Nanobody edits against the flagellar brake protein YcgR

This site on YcgR from Thauera aminoaromatica poses a mixed chemical problem. Its loops and strands put greasy side chains and exposed backbone beside arginines and glutamates, so a binder must cover nonpolar surface without stranding polar groups. All structures and binding outcomes below were computed, not measured.

Target: MAELSTPSPASPAPLDGGRGDELEKFTLRGARQILQLLQDLITHRGLITAHTGGGHSFMTAVLKVDEERGRVVLDPSPDPQANRRALAAPRLTCVTQLDGIRIQFPLVGLGEGQDKGRPALFAPLPAEMLRLQRREFYRLQVPLAHELSCLLKAEDLARKPVEVSARVIDIGAGGVAVVVPTGAAEFVIGGTLPACRLALPDGEPIELDLEVRNLNRQTQRNGTEQLRVGLRFAALPRAADTRIQRYIFKTERALNAKARGGL

Starting nanobody: DVQLVESGGGLVQAGGSLRLSCAASGFTFSSYAMYWGRQAPGKGREWVSGITSYGGSTAYASSVKGRFTISRDNAKNTLYLQMNNLKPEDTALYYCARMWPSFDAYIEEFMQHWGQGTQVTVSS

Predicted starting complex, target first:
């Protein structure tokens, strides 16, 4: 097992560019609050991205909370390699969103076992959970029916230009997250992708420059491995910003109206 | 086991140059993007530069762009950082890494294979 070679002597780096001490007001440490939030995730069937370190992640969900034993029960990946990475990881960083609020929590001591005769992953309840209720953290989960895509102008391993059509999975004021097939192109965190094209439903694609902010090899619920690329808008023209904000606003209103209409 | 060993640090006057090296072993070096980071006294870790597995693309923090050059030699399993026009604010412990933490998702995504670091001290 790899160890951290350099402990951080100061507060941890901010989750989304903020200061660590400013995030303390969003941190839940009470056992009742944590249990309720985990139960809310179960009730809403929230999908969770579980980061195992080394730039790997997989999709999971909280299946139940075993309050008597102080454990959470997670859905395992259908990819055995993703499960092995999770079990070997010193901690699992879980990220999700509930009602537009970004939720993040660590799990340590992950183990495997059975829940009602089915394979499951188990961990002690987290000691803390982060609820980031700030506008700049909001990311709209793009409905599959919208089929938003972003054409990335990148390079393959032979340094030849390639164009990769990447599905947009979320979009916010400052950027997008996309998925691409593993191996389609090579990216480096901090790298700039000039002249990419973001396709929104209501007009011509937007030409914009993107900066790579994160890279994770992500195992999907069906076991397929893809690369999740977090991209920041490097220079966003005012007209493009307006179209993106309009898309987010209209889609959010439509989703909220659908939720209320189901009463 | 993955091992990264940094060297080439030292004491230098402002305006001077240093070349850092990072010797890698225990993994297929040419299969990974590589990074330099630094940690100044009393500060958190700072991303400095990154390079793709075959060197096709590079990236730099704005504070070092134009002064620092990242490179790699996959035949020698070695990563380099050429640092020119050094400033006192470049004083830090410099690390090479096989992975870099996400800027967005979580603070403690581990750089699972960090080196021990090499100290760079720039005097005014």
């Amino acid at each position: 097992m790899a160890e951290l070679s350099t402990p951080s002597p100061a507060s941890p780096a901010p989750l989304d560019g903020g200061r660590g001490d400013e995030l303390e007001k969003f941190t839940l440490r009470g056992a009742r609050q944590i249990l309720q939030l985990l139960q809310d995730l179960i009730t809403h069937r929230g999908l969770i991205t579980a980061h195992t370190g080394g730039g790997h992640s997989f999709m999971t969900a909280v299946l139940k909370v075993d309050e008597e034993r102080g454990r959470v029960v997670l859905d395992p990946s259908p990819d055995p390699q993703a499960n092995r990475r999770a079990l070997a990881a010193p901690r699992l960083t879980c990220v999700t969103q509930l009602d537009g609020i970004r939720i993040q929590f660590p799990l340590v001591g992950l183990g495997e076992g059975q829940d009602k005769g089915r394979p499951a992953l188990f961990a002690p309840l987290p000691a803390e959970m982060l609820r980031l209720q700030r506008r700049e953290f909001y990311r709209l989960q793009v409905p599959l029916a919208h089929e938003l895509s972003c054409l990335l102008k990148a390079e393959d391993l032979a340094r030849k230009p390639v164009e990769v059509s990447a599905r947009v999975i979320d979009i916010g004021a400052g950027g997008v997250a996309v998925v691409v097939p593993t191996g389609a192109a090579e990216f480096v965190i901090g790298g700039t992708l000039p002249a990419c094209r973001l396709a929104l439903p209501d007009g011509e694609p937007i030409e914009l420059d993107l900066e790579v902010r994160n890279l994770n090899r992500q195992t999907q619920r069906n076991g397929t491995e893809q690369l999740r690329v977090g991209l920041r808008f490097a220079a966003l023209p005012r007209a493009a910003d307006t179209r993106i904000q309009r898309y987010i606003f209209k889609t959010e209103r439509a989703l909220n109206a659908k939720a209320r209409g189901g009463l | 086991d993955v091992q990264l060993v940094e060297s080439g640090g030292g004491l230098v006057q402002a305006g001077g140059s240093l070349r850092l090296s990072c010797a890698a072993s225990g993994f297929t070096f040419s299969s990974y993007a590589m990074y330099w980071g630094r940690q100044a006294p009393g500060k958190g870790r700072e991303w400095v530069s990154g390079i793709t597995s075959y060197g096709g693309s590079t990236a730099y923090a704005s504070s070092v762009k134009g002064r620092f050059t990242i490179s790699r030699d996959n035949a020698k399993n070695t990563l380099y950082l050429q640092m020119n026009n050094l400033k006192p604010e470049d004083t830090a412990l410099y690390y090479c890494a096989r992975m870099w933490p996400s800027f967005d998702a979580y603070i403690e995504e581990f750089m699972q294979h960090w080196g021990q670091g090499t100290q760079v001290t720039v005097s005014s």

Numbering is sequential along each chain and follows no antibody scheme. Each variant was made from the incumbent, the best design at that point.

The first variant changed binder Glu108 to Gly in CDR3, where the glutamate had formed a salt bridge with target Arg91. The complex was predicted to form about as readily, and the incumbent stayed. The pose shifted, Gly108 only grazed the target, and binder Phe103 lost its backbone hydrogen bond to target Arg213. New framework contacts may have offset the losses.

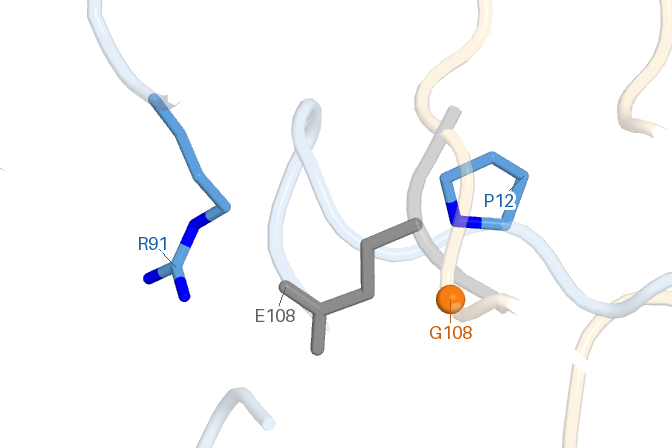
Glu108 to Gly, with the old side chain gray, the new residue orange and target Pro12 and Arg91 blue. Here and below, any dashes link polar atoms that lie close in one sampled model; the text follows the consensus of the predictions, so the two can differ.

Tyr35 to Val altered a CDR1 residue that had rested against target Val188 and Ile189 and hydrogen-bonded to the Ile189 backbone. The modelled complex was far looser than the incumbent's. No reliable pose emerged; valine presumably could replace neither the ring's reach nor its hydroxyl.

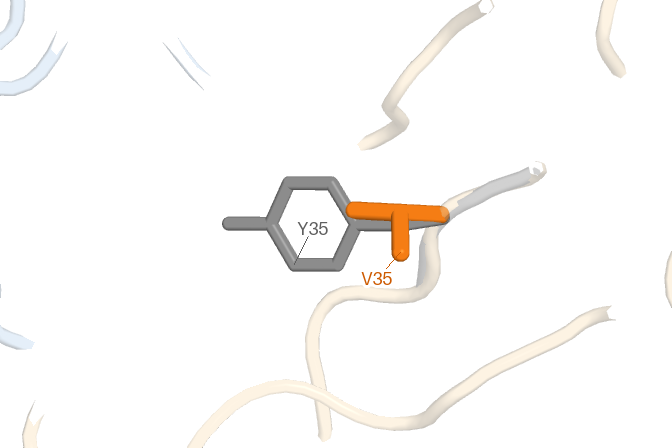
Tyr35 to Val, with the old binder laid onto the new pose.

Glu108 to Ala again removed the binder's salt bridge to target Arg91. Predicted binding improved greatly, and this became the incumbent. In a shifted pose, Ala108 brushed target Pro12, Arg91 and Thr93, while binder Phe110 gained packing against Pro12. Those light contacts hardly explained the gain, though alanine may have shed an awkward carboxylate without adding glycine's flexibility.

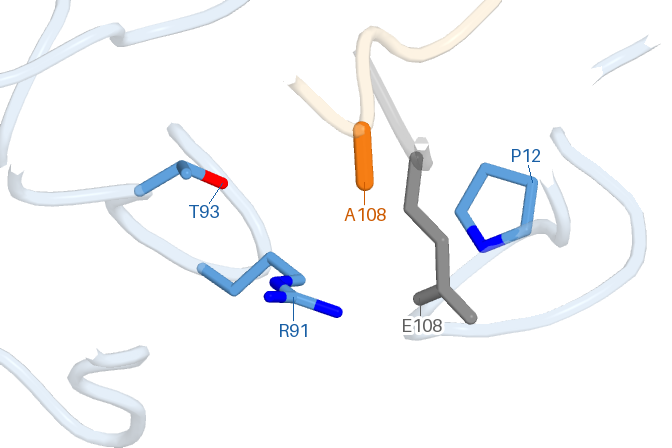
Glu108 to Ala beside target Pro12, Arg91 and Thr93.

Gln112 to Asn shortened a CDR3 side chain that had skimmed target Gly53 and Gly54. It left the binder about equally potent in the prediction and was not kept. Asn112 skimmed the same glycines plus target Ser8, suggesting a peripheral position where either amide served.

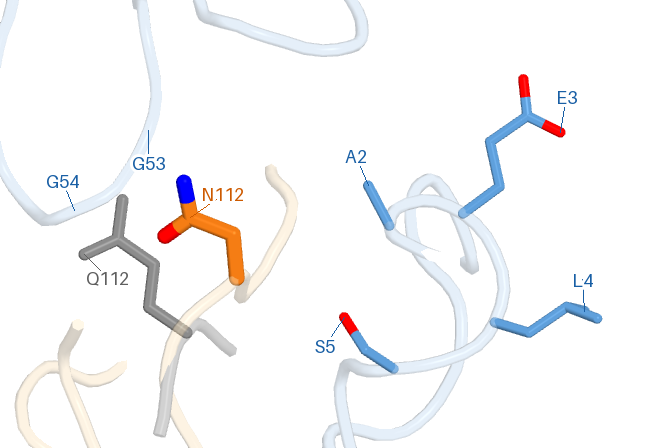
Gln112 to Asn with target Ala2 through Ser5, Gly53 and Gly54.

Met99 to Gln put an amide where a CDR3 methionine had lain against target Gly54. This binder was predicted to engage far less tightly than the incumbent. The pose moved, Gln99 made only glancing contact with target Phe187 and Leu215, and binder Phe103 lost its hold on target Gly190 and Arg213. That wider disruption probably contributed.

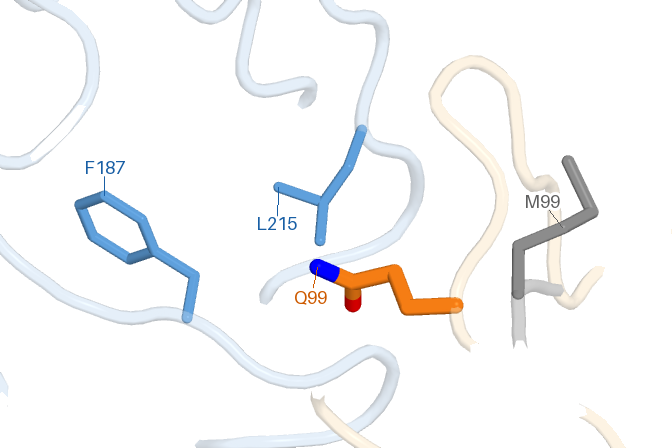
Met99 to Gln near target Phe187 and Leu215, with the old binder laid onto the new pose.

Met99 to His placed a ring at the same contact with target Gly54. Computed binding went far down, and no dependable pose was found. A rigid imidazole may have fitted poorly against that loop.

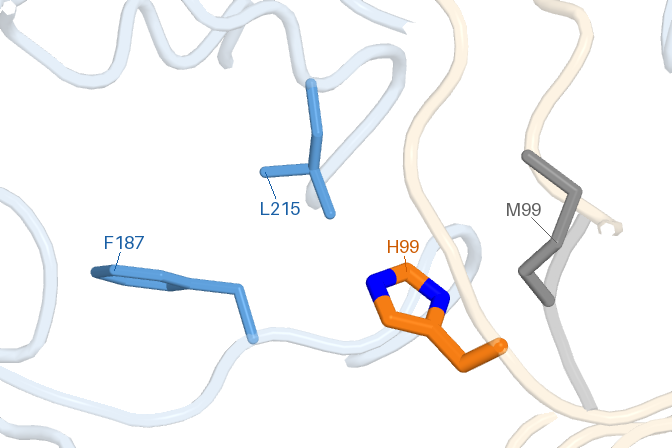
Met99 to His near target Phe187 and Leu215, with the old binder laid onto the new pose.

Met99 to Glu offered target Gly54 a carboxylate in place of the thioether. The complex was predicted to form far more readily, so Glu99 joined Ala108 in the incumbent. Glu99 kept the Gly54 contact, while binder Ser102 and Glu109 gained packing against target Asn214 and His51, respectively. Because similarly shaped glutamine had fared badly, charge or hydrogen-bond acceptance probably mattered more than size.

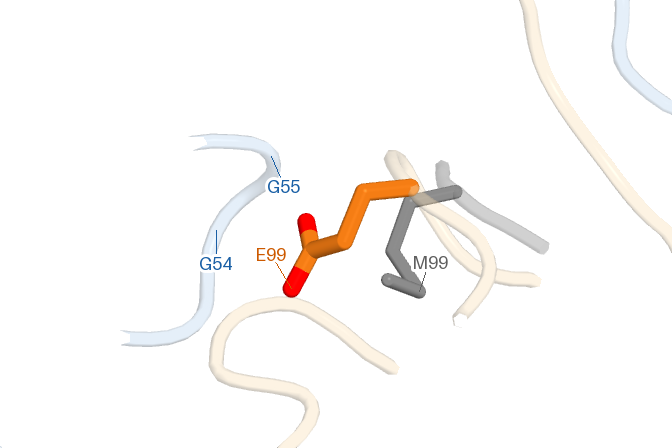
Met99 to Glu beside target Gly54 and Gly55.

The next variant paired Tyr54 to Asn in CDR2 with Asp104 to Trp in CDR3. Tyr54 had leaned on target Leu157 and Arg159, bonding to the latter through its backbone, and Asp104 had formed a salt bridge with target Arg213. The modelled complex was far looser. Asn54 added hydrogen bonds to the target backbone and Trp104 reached target Leu23, Leu132 and Phe137, but the pose shifted, and Arg213 lost both the salt bridge and its backbone bond to binder Phe103. Those losses may have outweighed the new packing, though neither edit was tested alone.

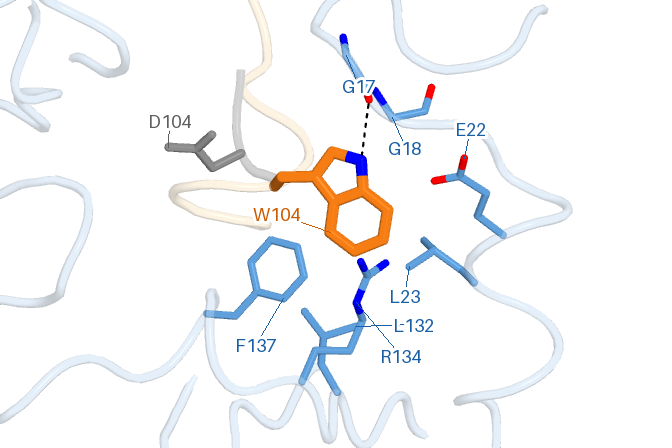
Asp104 to Trp among target residues including Gly17, Leu23, Leu132 and Phe137.

Ile51 to Arg and Tyr54 to Thr came together in CDR2, where Ile51 had grazed target Val188 and Tyr54 had covered target Leu157 and Arg159. Predicted binding held, and the incumbent stayed. Thr54 hydrogen-bonded to target Glu186, while Arg51 sat near the like charge of Arg159. A polar gain and a repulsion may have cancelled.

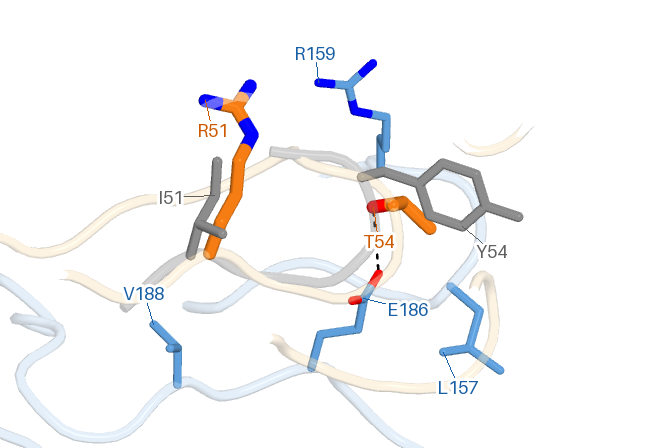
Ile51 to Arg and Tyr54 to Thr with target Leu157, Arg159, Glu186 and Val188.

Tyr35 to Val was then combined with Ala108 to Leu. The tyrosine had held target Val188 and Ile189, and the alanine's backbone had bonded to target Thr93. The pair rendered the binder far less potent in the prediction, with no trustworthy pose. Val35 alone had done similar damage, so little could be inferred about leucine.

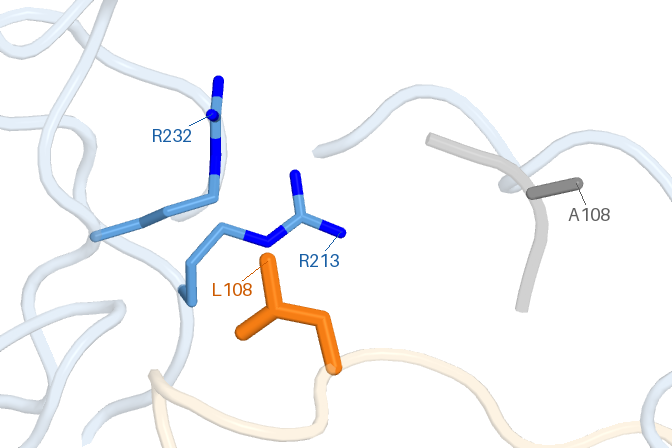
Ala108 to Leu near target Arg213 and Arg232, with the old binder laid onto the new pose.

Tyr54 to Ser was paired with Phe110 to Tyr in CDR3. Tyr54 had contacted target Leu157 and Arg159, and Phe110 target Pro90 and Arg91. This binder was predicted to engage more tightly, and both edits entered the incumbent. Ser54 kept the backbone bond to Arg159 and hydrogen-bonded to target Glu186, as binder Thr52 now did, while Tyr110 stayed on Pro90. A small hydroxyl side chain plausibly suited that carboxylate, but the credit could not be divided between the edits.

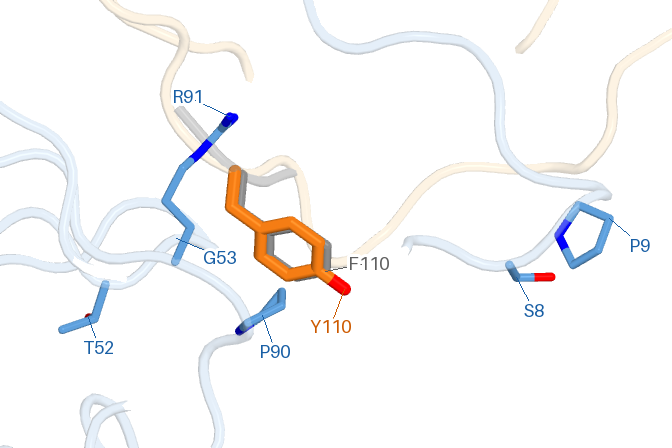
Phe110 to Tyr with target residues including Pro90 and Arg91.

Ser102 to Asp added charge to a CDR3 residue that had touched and hydrogen-bonded to target Asn214. Computed binding went down. Asp102 kept both interactions, but the pose shifted, and binder Tyr106, Ile107 and Ala108 lost contacts with target Gln104, Pro106 and Thr93, respectively. The cost apparently fell further along the loop.

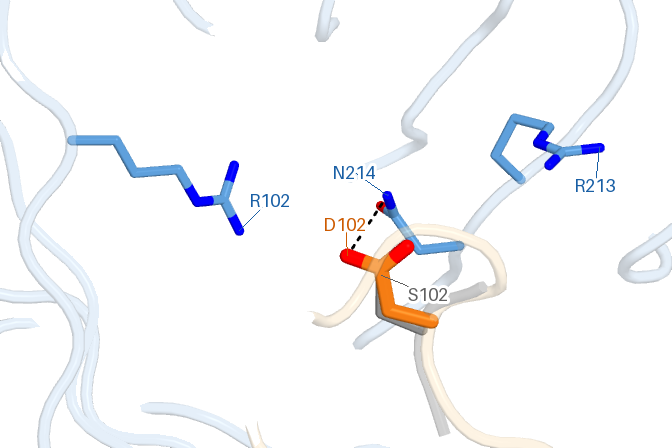
Ser102 to Asp with target Arg102, Arg213 and Asn214.

Tyr35 to Leu and Tyr110 to Phe changed the binder's contacts with target Val188 and Ile189 and with target Pro90. The complex was predicted to form far less readily, and its pose was uncertain. Earlier incumbents had tolerated Phe110, making the loss of Tyr35 the likelier cause, although it was not isolated here.

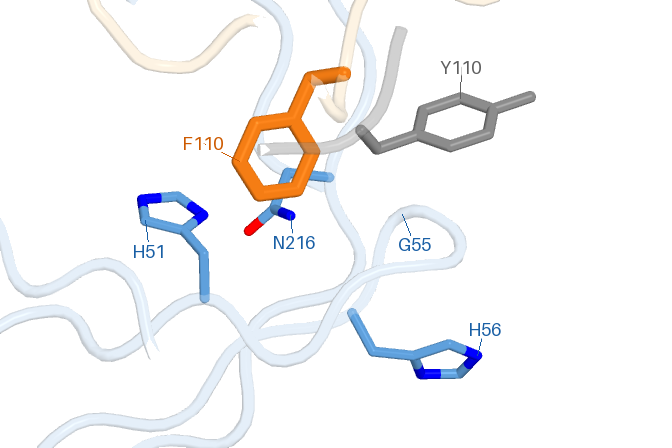
Tyr110 to Phe near target His51, Gly55, His56 and Asn216, with the old binder laid onto the new pose.

Phe103 to Glu came with Glu109 to Leu, both in CDR3. Phe103 had nestled against target Ile189, Gly190 and Arg213, and Glu109 against target His51 and Thr93. The modelled complex was looser than the incumbent's. Leu109 retained that packing, and in a shifted pose Glu103 kept the backbone bond to Arg213 and formed a salt bridge with it, while binder Asp104 lost its own. Trading aromatic packing for a replacement salt bridge may have been the cost, though Leu109 could have contributed.

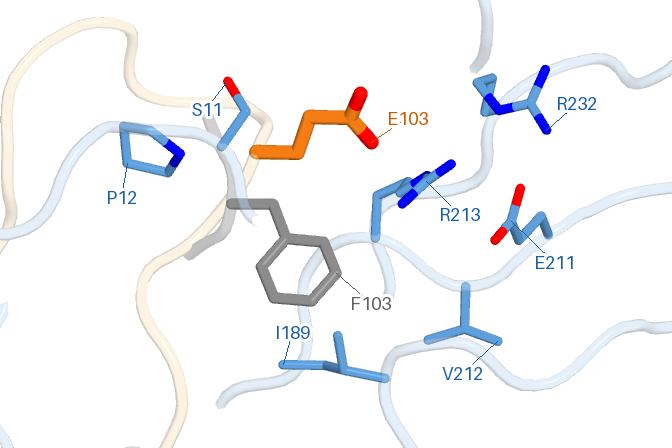
Phe103 to Glu with target residues including Ser11, Ile189 and Arg213.

The best design overall carried Tyr54 to Ser, Met99 to Glu, Glu108 to Ala and Phe110 to Tyr. It was predicted to bind far better than the start, with a confidently modelled interface.

Final nanobody: DVQLVESGGGLVQAGGSLRLSCAASGFTFSSYAMYWGRQAPGKGREWVSGITSSGGSTAYASSVKGRFTISRDNAKNTLYLQMNNLKPEDTALYYCAREWPSFDAYIAEYMQHWGQGTQVTVSS

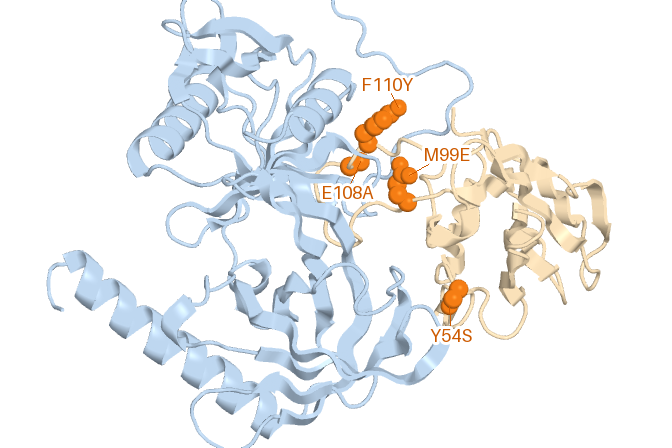
The whole final complex, with the target pale blue, the binder pale orange and side chains that differ from the start as orange spheres.

Overall, the predictions favored aromatic binder residues around the target loop from Val188 to Gly190: Tyr35, with its hydrogen bond, and Phe103, whose backbone paired with target Arg213 beside the salt bridge from binder Asp104. They favored glutamate at binder position 99, which ended up bonded to the target Gly54 backbone, serine at 102 against target Asn214, and alanine at 108, with its backbone bonded to target Arg91 and Thr93. Small hydroxyl side chains in CDR2 appeared to suit target Glu186, and an aromatic at 110 target Pro90, though that evidence came from paired edits. Binder Tyr106 and Ile107 packed broadly but were never varied.

The predictions argued against aliphatic replacements for Tyr35, glutamine or histidine at 99, aspartate at 102, and new contacts gained by dislodging CDR3 from its existing ones.